# Editing a nanobody against an excinuclease ABC subunit C domain protein

Our target was a bacterial protein annotated as an excinuclease ABC, C subunit domain protein, and the sequence used may be just one domain of it. The binding site spread across several beta strands and the helices and loops around them, offering a mix of nonpolar side chains, charged groups and exposed backbone.

Here is the target sequence: METSESRGPCSLYILYSEEADRYYAGISRDPYRRLAFHNSMERGFTSRYRPWKLLYVKEYPSRIEAQRAEKKVKSWKSRKMTEKVIKGELSV

The binder was a nanobody, a single antibody domain whose framework carries the loops CDR1, CDR2 and CDR3. It started as: QLQLVESGGGLVQAGGSMRLSCAASGSIIGYVLGWHRQAPGKQRELVAAITNGGTAYDDSVKGRFTISRDNTKNTVYLQMNSLKVEDTAVYYCARKPLLPRDRKGYWGQGTQVTVSS

Modelled complex:
Amino acid sequence: METSESRGPCSLYILYSEEADRYYAGISRDPYRRLAFHNSMERGFTSRYRPWKLLYVKEYPSRIEAQRAEKKVKSWKSRKMTEKVIKGELSV
Amino acid sequence: QLQLVESGGGLVQAGGSMRLSCAASGSIIGYVLGWHRQAPGKQRELVAAITNGGTAYDDSVKGRFTISRDNTKNTVYLQMNSLKVEDTAVYYCARKPLLPRDRKGYWGQGTQVTVSS
Repeated sequence: METSESRGPCSLYILYSEEADRYYAGISRDPYRRLAFHNSMERGFTSRYRPWKLLYVKEYPSRIEAQRAEKKVKSWKSRKMTEKVIKGELSV
Repeated sequence: QLQLVESGGGLVQAGGSMRLSCAASGSIIGYVLGWHRQAPGKQRELVAAITNGGTAYDDSVKGRFTISRDNTKNTVYLQMNSLKVEDTAVYYCARKPLLPRDRKGYWGQGTQVTVSS
């Protein structure tokens, strides 16, 4: 259950692991800090596929709007659709 | 071979402003562009990025630094305002591939920014 403060802008970000050949989408008020976190983790899923590269970031006026975009991207379950977003060919 | 050349660094007083430029020898359109910095004794860290969806900033520079680009000049900029001593670092420009198989990433040689009190 998410009860976090949703004041201010929140961003959708998309990362890529070259080692895993895998994309990761998420939201954060501080996507730069989240990238550093994913790259510094010693344990867990994302630590196994370091380093992660930032390929896309889009700021939304609120966390709710960023969540909507994140859900849309994840719902496609499609590398091709994710890549279209990264290339600027598809808006979210 | 793409080349990235940073310029605009130097010595500046705390509270001052400085604009860094990064001239690319080829197109920057559609690529992820970033400014990174490395202070003495610290790891290189991403400061600002510009992607097809927009920009992102490290929290320590938000509101003070602005990344921008001029696609016709193949140049990316970092406007740095309200500079602090802790902003002292070598600043590097990077152009990163859009997709893993497209092309490798490129880095500039770096430009020193020194902020004095």

Residues are numbered sequentially along each chain, without an antibody numbering scheme. All structures and binding effects here were computed rather than measured, so they may be mistaken.

In the starting model, the nanobody's CDR2 lay along the target strand containing Leu55, Tyr56 and Val57, while CDR3 reached target Tyr16, Glu83 and Lys87. Binder Val32 rested on target Leu55, and binder Leu46 and Asp58 met target Tyr32. Each variant carried one edit to the binder and was compared with the best design so far, which I'll call the parent sequence.

## Serine in place of Ala56

The mutation to serine in place of Ala56 compromised predicted affinity for the target. This CDR2 alanine had rested its methyl group against target Val57, and with serine the nanobody could not be placed reliably. A hydroxyl is costly to bury without a partner, so the position may have preferred a nonpolar side chain. The starting design remained the parent sequence.

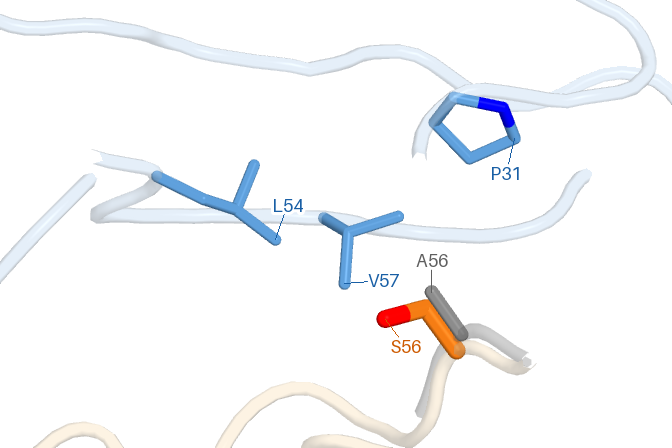
Serine in place of Ala56, laid onto the earlier pose near target Pro31, Leu54 and Val57, with the old side chain gray, the new one orange and target residues blue. The close-ups each come from a single predicted structure, whose polar contacts are dashed; a bond that most other predictions lack is treated as absent in the text.

## Isoleucine in place of Gly53

Relative to the parent sequence, isoleucine in place of Gly53 was predicted to be neutral for binding. The glycine, in CDR2, had only grazed target Tyr56, Val57 and Lys58. Isoleucine lay against target Leu54, Tyr56 and Val57 and made a backbone hydrogen bond to target Tyr32, but the nanobody now sat differently. It seemed to have traded one arrangement for a comparable one, and the edit was not kept.

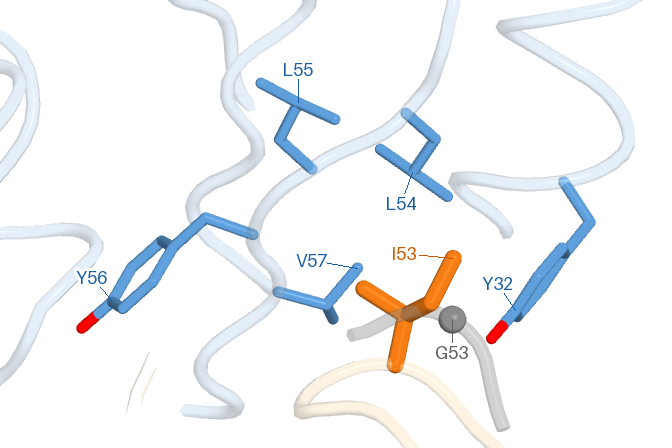
Isoleucine in place of Gly53, with the old binder laid onto the new pose beside target Tyr32 and Leu54 through Val57.

## Phenylalanine in place of Gly54

Basically, phenylalanine in place of Gly54 pushed predicted binding sharply downward. This CDR2 glycine had formed a backbone-to-backbone hydrogen bond with target Val57, and the variant gave no dependable bound structure. Such a bond needs the two main chains close together, which probably left little room for an aromatic ring. Glycine stayed.

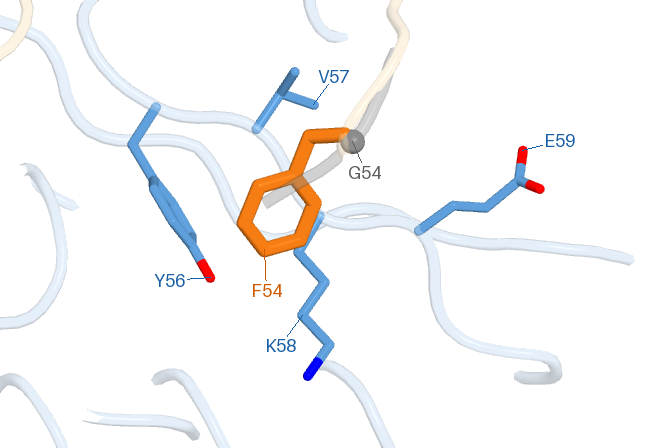
Phenylalanine in place of Gly54, laid onto the earlier pose beside target Tyr56, Val57, Lys58 and Glu59.

## Leucine in place of Thr51

The thing to know about leucine in place of Thr51 is that it greatly weakened the modelled interaction. Threonine had done double duty in CDR2, fitting against target Leu55, Tyr56 and Val57 while hydrogen bonding to the backbone of that valine. With leucine, the binding arrangement became uncertain. Leucine is larger and has no hydroxyl, and either difference could have been responsible. The edit was dropped.

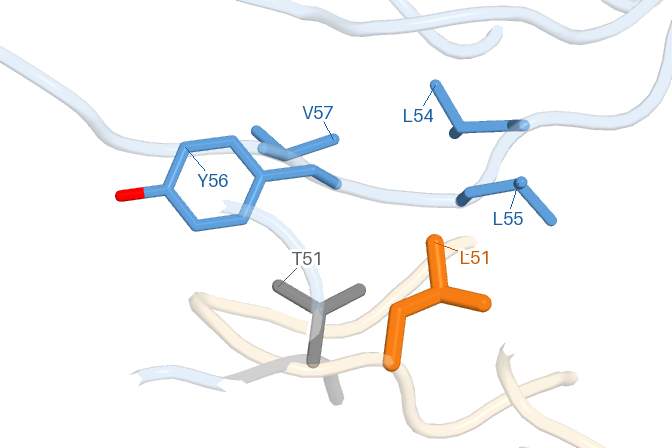
Leucine in place of Thr51, with target Leu54, Leu55, Tyr56 and Val57.

## Isoleucine in place of Leu99

Binding was computed for isoleucine in place of Leu99, which helped a great deal. Both versions of this CDR3 residue leaned on target Glu83 and Lys87, whose side chains offer hydrocarbon stems beneath their charges. Nearby, binder Pro100 gained contact with target Leu55, although binder Arg101 also came close to the similarly charged target Arg79.

Moving the side chain's branch nearer the backbone may have seated the loop better, but the contacts did not fully explain so large a gain. This variant became the parent sequence.

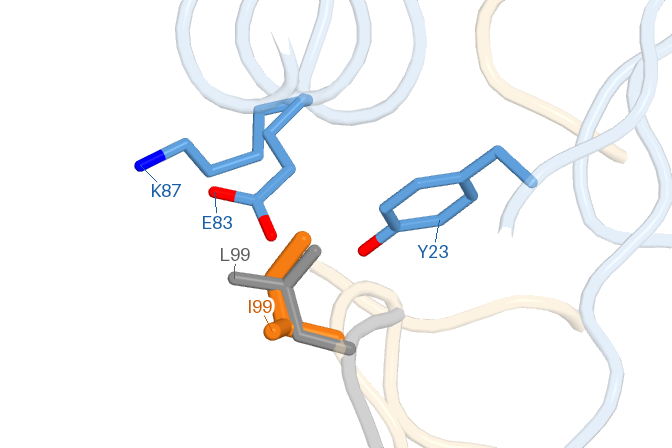
Isoleucine in place of Leu99, with target Tyr23, Glu83 and Lys87.

## Valine in place of Gly53

For predicted binding to the target, valine in place of Gly53 was harmful. Where glycine had skimmed the strand, valine touched target Leu54 through Val57 and made a backbone hydrogen bond to target Tyr32. As with isoleucine here, the nanobody shifted, so added local contact need not have meant a better overall fit. The contacts did not explain why valine lost ground when isoleucine, on the earlier parent, had not. Glycine was retained.

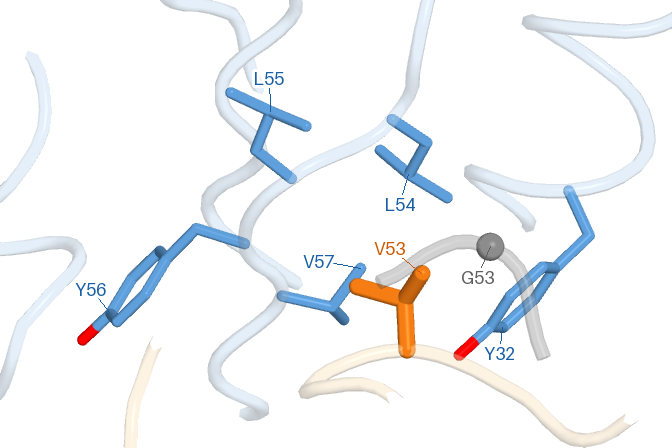
Valine in place of Gly53, with the old binder laid onto the new pose beside target Tyr32 and Leu54 through Val57.

## Arginine in place of Ile99

Putting arginine in place of Ile99 severely compromised predicted affinity. Isoleucine had sat against target Glu83 and Lys87, whereas arginine found no lasting partner. Binder Leu98 also lost target Ile86, and binder Arg101 lost a salt bridge to target Glu83. A new contact from binder Asn52 to target Ile86 and a salt bridge from binder Asp59 to target Arg33 did not compensate. Despite its charges, this helix patch apparently suited a nonpolar residue, and isoleucine stayed.

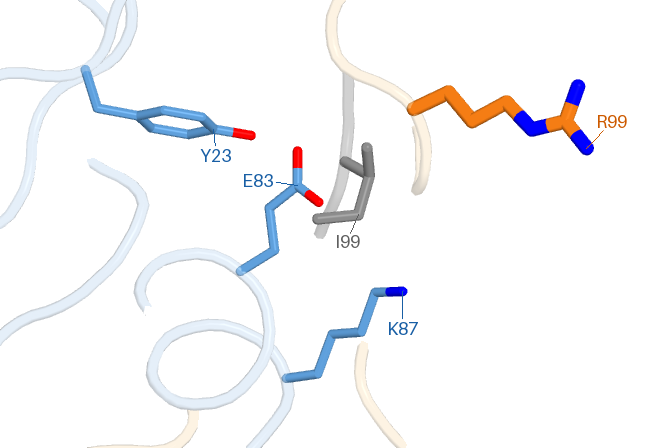
Arginine in place of Ile99, with target Tyr23, Glu83 and Lys87.

## Tryptophan in place of Gly53

Compared with the parent sequence, tryptophan in place of Gly53 was expected to be highly detrimental to binding. Glycine's light touch on the target strand gave way to a complex that could not be modelled with confidence. Isoleucine and valine had already changed how the nanobody sat, so this much larger ring may have been more than a shift could accommodate. It was set aside.

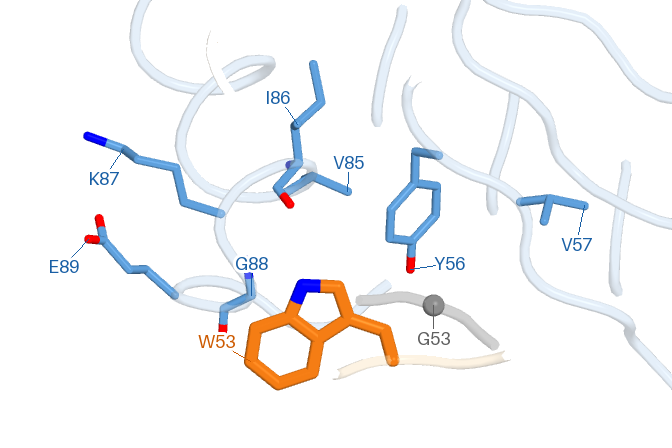
Tryptophan in place of Gly53, laid onto the earlier pose near target Tyr56, Val57 and Val85 through Glu89.

## Tyrosine in place of Ala49

Put simply, tyrosine in place of Ala49 drove predicted binding far down. The alanine, at the start of CDR2, had made a backbone hydrogen bond to target Tyr32, while the new tyrosine touched target Leu54 instead. A side chain can disturb a backbone bond by changing how the surfaces meet, and the ring's bulk may have done that. Alanine remained.

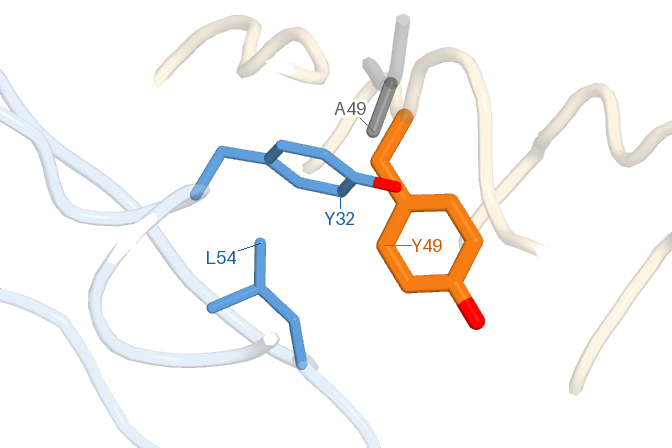
Tyrosine in place of Ala49, with target Tyr32 and Leu54.

## Proline in place of Asn52

The point about proline in place of Asn52 is that it weakened the predicted interaction dramatically. This CDR2 asparagine had hydrogen bonded to the backbone of target Ile86 and Lys87 and nestled against target Lys87 and Gly88. Proline kept only the packing against the lysine. It cannot donate a hydrogen bond and it constrains the loop, both plausible handicaps at the end of this target helix. The parent sequence was unchanged.

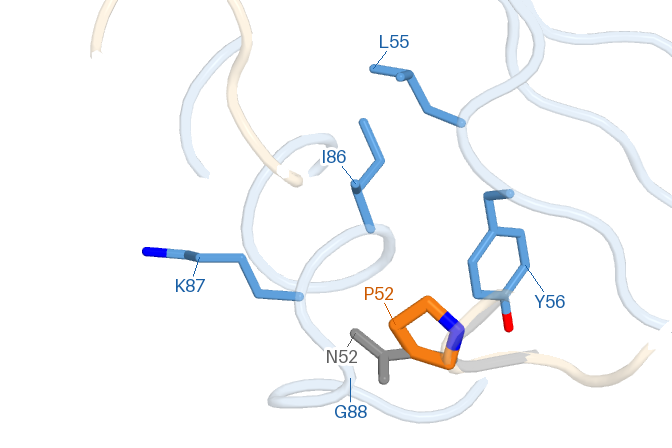
Proline in place of Asn52, with target Leu55, Tyr56, Ile86, Lys87 and Gly88.

## Glutamate in place of Arg101

Binding was modelled for glutamate in place of Arg101, and the edit hurt. The CDR3 arginine had sat near the positive target Arg79, but it had also made a hydrogen bond to target Tyr23 and a salt bridge to target Glu83. Glutamate gave up both and brought its negative charge close to that same Glu83, while binder Pro100 lost target Leu55. Reversing the charge seemed to exchange one repulsion for another, and arginine was kept.

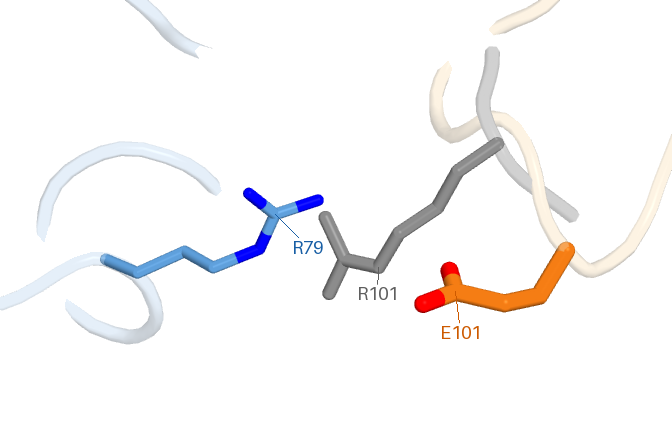
Glutamate in place of Arg101, with the old binder laid onto the new pose near target Arg79.

## Aspartate in place of Gly105

For binding to the target, aspartate in place of Gly105 was predicted to be beneficial. The glycine, late in CDR3, had made no consistent contact. Aspartate formed a salt bridge with target Lys53, though it also approached the negative target Glu18. Meanwhile, binder Arg101 switched its salt bridge from target Glu83 to target Asp21. The new pairings presumably outweighed the repulsion, and Asp105 joined Ile99 in the parent sequence.

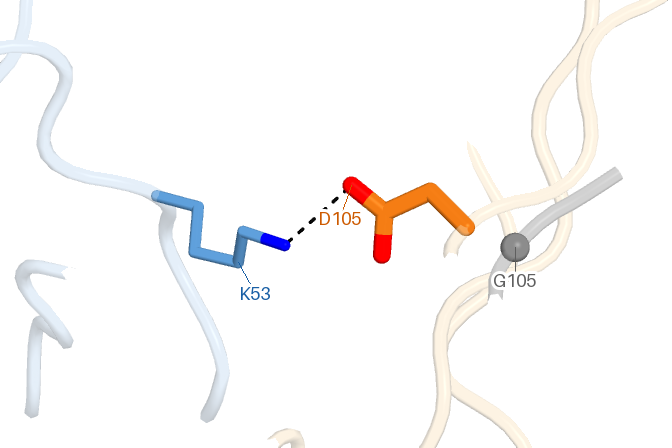
Aspartate in place of Gly105, with target Lys53.

## Phenylalanine in place of Tyr57

The mutation to phenylalanine in place of Tyr57 left predicted affinity about where it was. Either ring at this CDR2 position only brushed target Tyr32. The edit removed just a hydroxyl, which apparently contributed little to the interface, and the parent sequence kept its tyrosine.

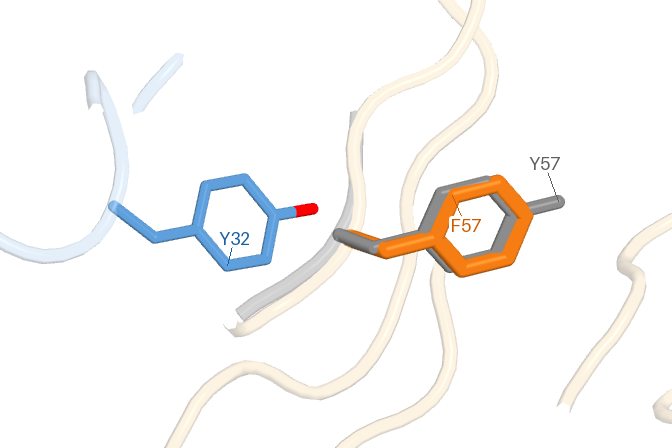
Phenylalanine in place of Tyr57, with target Tyr32.

## Leucine in place of Ala56

Relative to the parent sequence, leucine in place of Ala56 was expected to benefit binding. In this parent, alanine touched target Tyr32 and Val57 and made a backbone hydrogen bond to the tyrosine. Leucine lacked that bond but touched both residues and reached target Pro31 and Leu54 as well. Around it, binder Leu46 gained a backbone hydrogen bond to target Tyr32 as binder Ala49 lost one, and binder Thr51 exchanged packing against target Val57 for target Leu54.

Together with the serine result, this suggested a hydrophobic patch that alanine had only partly covered. Leu56 was carried forward with Ile99 and Asp105.

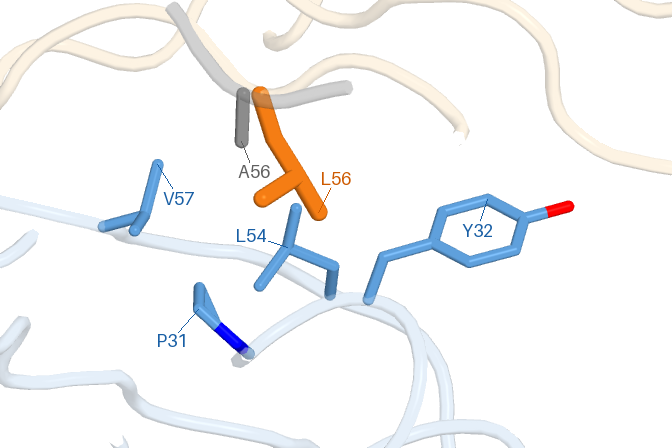
Leucine in place of Ala56, with target Pro31, Tyr32, Leu54 and Val57.

## Lysine in place of Pro100

Basically, lysine in place of Pro100 sent computed binding steeply downward. The CDR3 proline had rested on target Tyr16 and Leu55. Lysine kept the tyrosine contact and formed a salt bridge with target Asp21, but left the leucine and came near the positive target Arg79. Binder Arg101 lost its own bridge to target Asp21 and moved away from target Arg79, and binder Leu56 lost target Val57. The new salt bridge thus replaced an existing one, perhaps at the cost of a loop shape that proline had held. Proline stayed.

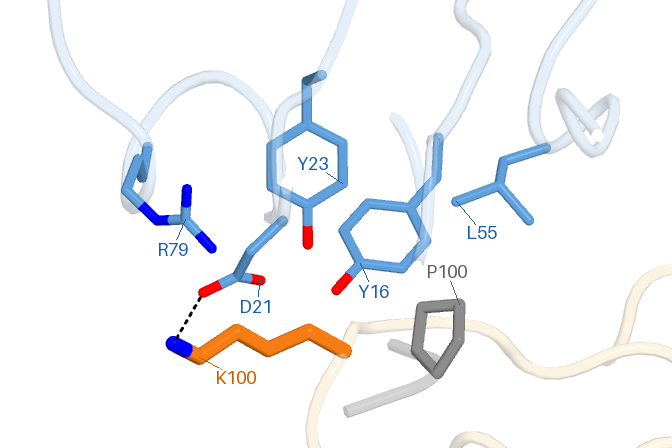
Lysine in place of Pro100, with target Tyr16, Asp21, Tyr23, Leu55 and Arg79.

## Tryptophan in place of Thr55

The thing to know about tryptophan in place of Thr55 is that it left the predicted interaction essentially alone. Both residues made only glancing contact with target Val57. This CDR2 side chain probably pointed toward solvent, where a large ring could fit without adding anything. The edit was not adopted.

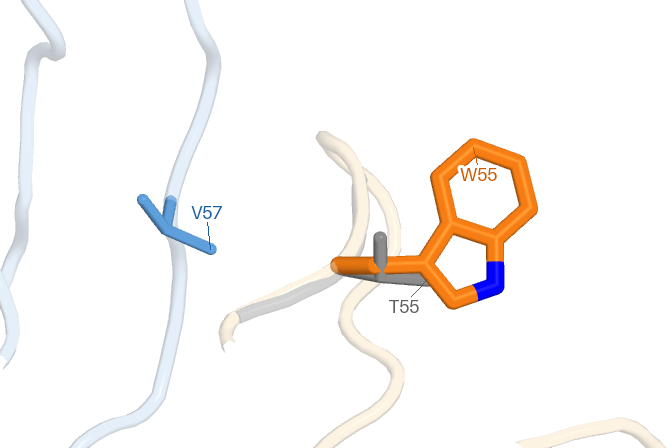
Tryptophan in place of Thr55, with target Val57.

## Arginine in place of Ile99, alongside Leu56 and Asp105

Arginine in place of Ile99 was evaluated on the updated parent sequence, where it hurt predicted binding. Arginine merely grazed target Glu83 and Lys87, against which isoleucine had settled. Binder Lys96 picked up target Leu55, but binder Thr51 lost target Leu54 and binder Leu98 again lost target Ile86. The penalty was milder than before, yet it pointed to the same preference for nonpolar packing. Isoleucine was retained.

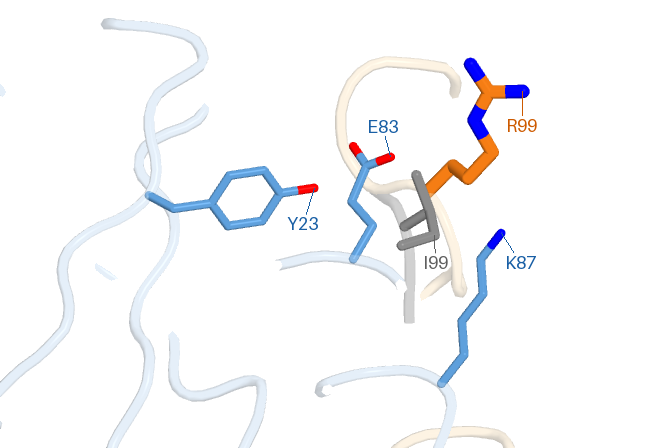
Arginine in place of Ile99, beside target Tyr23, Glu83 and Lys87.

## Leucine in place of Arg101

For modelled binding, leucine in place of Arg101 was harmful. It removed the positive charge near target Arg79, but also the salt bridge to target Asp21, and leucine found no stable contact of its own. As with glutamate here, binder Pro100 came off target Leu55. Arginine's polar contacts, and perhaps its support of the loop, seemed worth the nearby repulsion, and it remained.

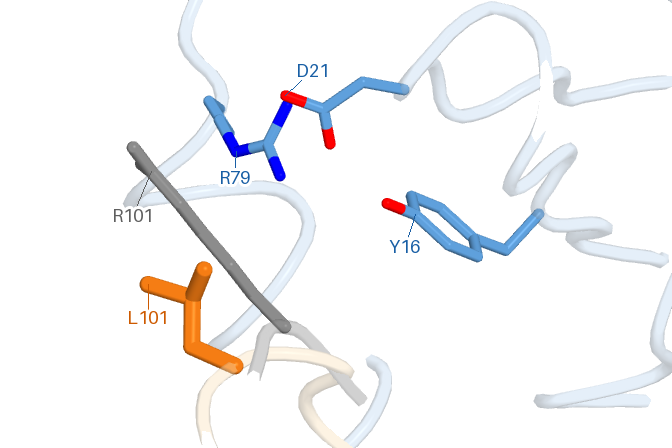
Leucine in place of Arg101, with target Tyr16, Asp21 and Arg79.

## Methionine in place of Thr51

The mutation to methionine in place of Thr51 badly compromised predicted affinity. Threonine had fitted against target Leu54, Leu55 and Tyr56 and still hydrogen bonded to the backbone of target Val57. Methionine, like leucine earlier, yielded no trustworthy placement. Its flexibility apparently could not make up for greater length and a missing hydroxyl, and the edit was dropped.

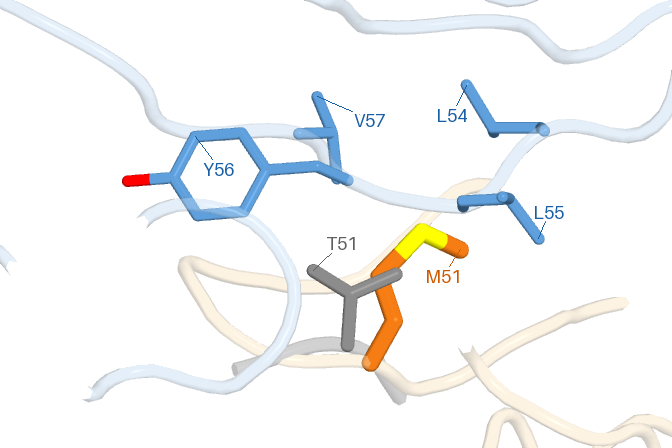
Methionine in place of Thr51, with target Leu54, Leu55, Tyr56 and Val57.

## The resulting design

The best design overall carried leucine in place of Ala56, isoleucine in place of Leu99 and aspartate in place of Gly105. It ranked far above the start in predicted binding, and its interface was modelled with confidence.

Its sequence was: QLQLVESGGGLVQAGGSMRLSCAASGSIIGYVLGWHRQAPGKQRELVAAITNGGTLYDDSVKGRFTISRDNTKNTVYLQMNSLKVEDTAVYYCARKPLIPRDRKDYWGQGTQVTVSS

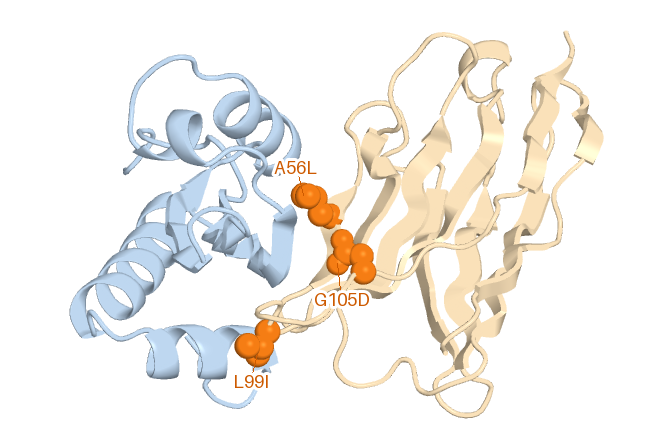
The whole final complex, with the target pale blue, the binder pale orange and the side chains that differ from the start as orange spheres.

So what did this target want from a binder? In CDR2, the predictions favored small residues that hydrogen bonded to the target's backbone: binder Thr51 and Gly54 at target Val57, and binder Asn52 at target Ile86 and Lys87. They also favored a hydrophobic side chain of leucine's size at binder position 56, covering target Pro31, Tyr32, Leu54 and Val57. Binder positions 55 and 57 tolerated the edits tried but gained nothing from them.

In CDR3, the predictions favored isoleucine at position 99 against target Glu83 and Lys87, and proline at 100 against target Tyr16 and Leu55. Charges did best where they had partners, with binder Arg101 meeting target Asp21 and binder Asp105 meeting target Lys53.

The predictions argued against large rings at binder positions 49, 53 and 54, longer nonpolar residues at 51, proline at 52 and serine at 56. Even valine or isoleucine at 53 moved the nanobody without benefit. They also disfavored long, positive side chains at binder positions 99 and 100, and trading the arginine at 101 for an acidic or nonpolar residue.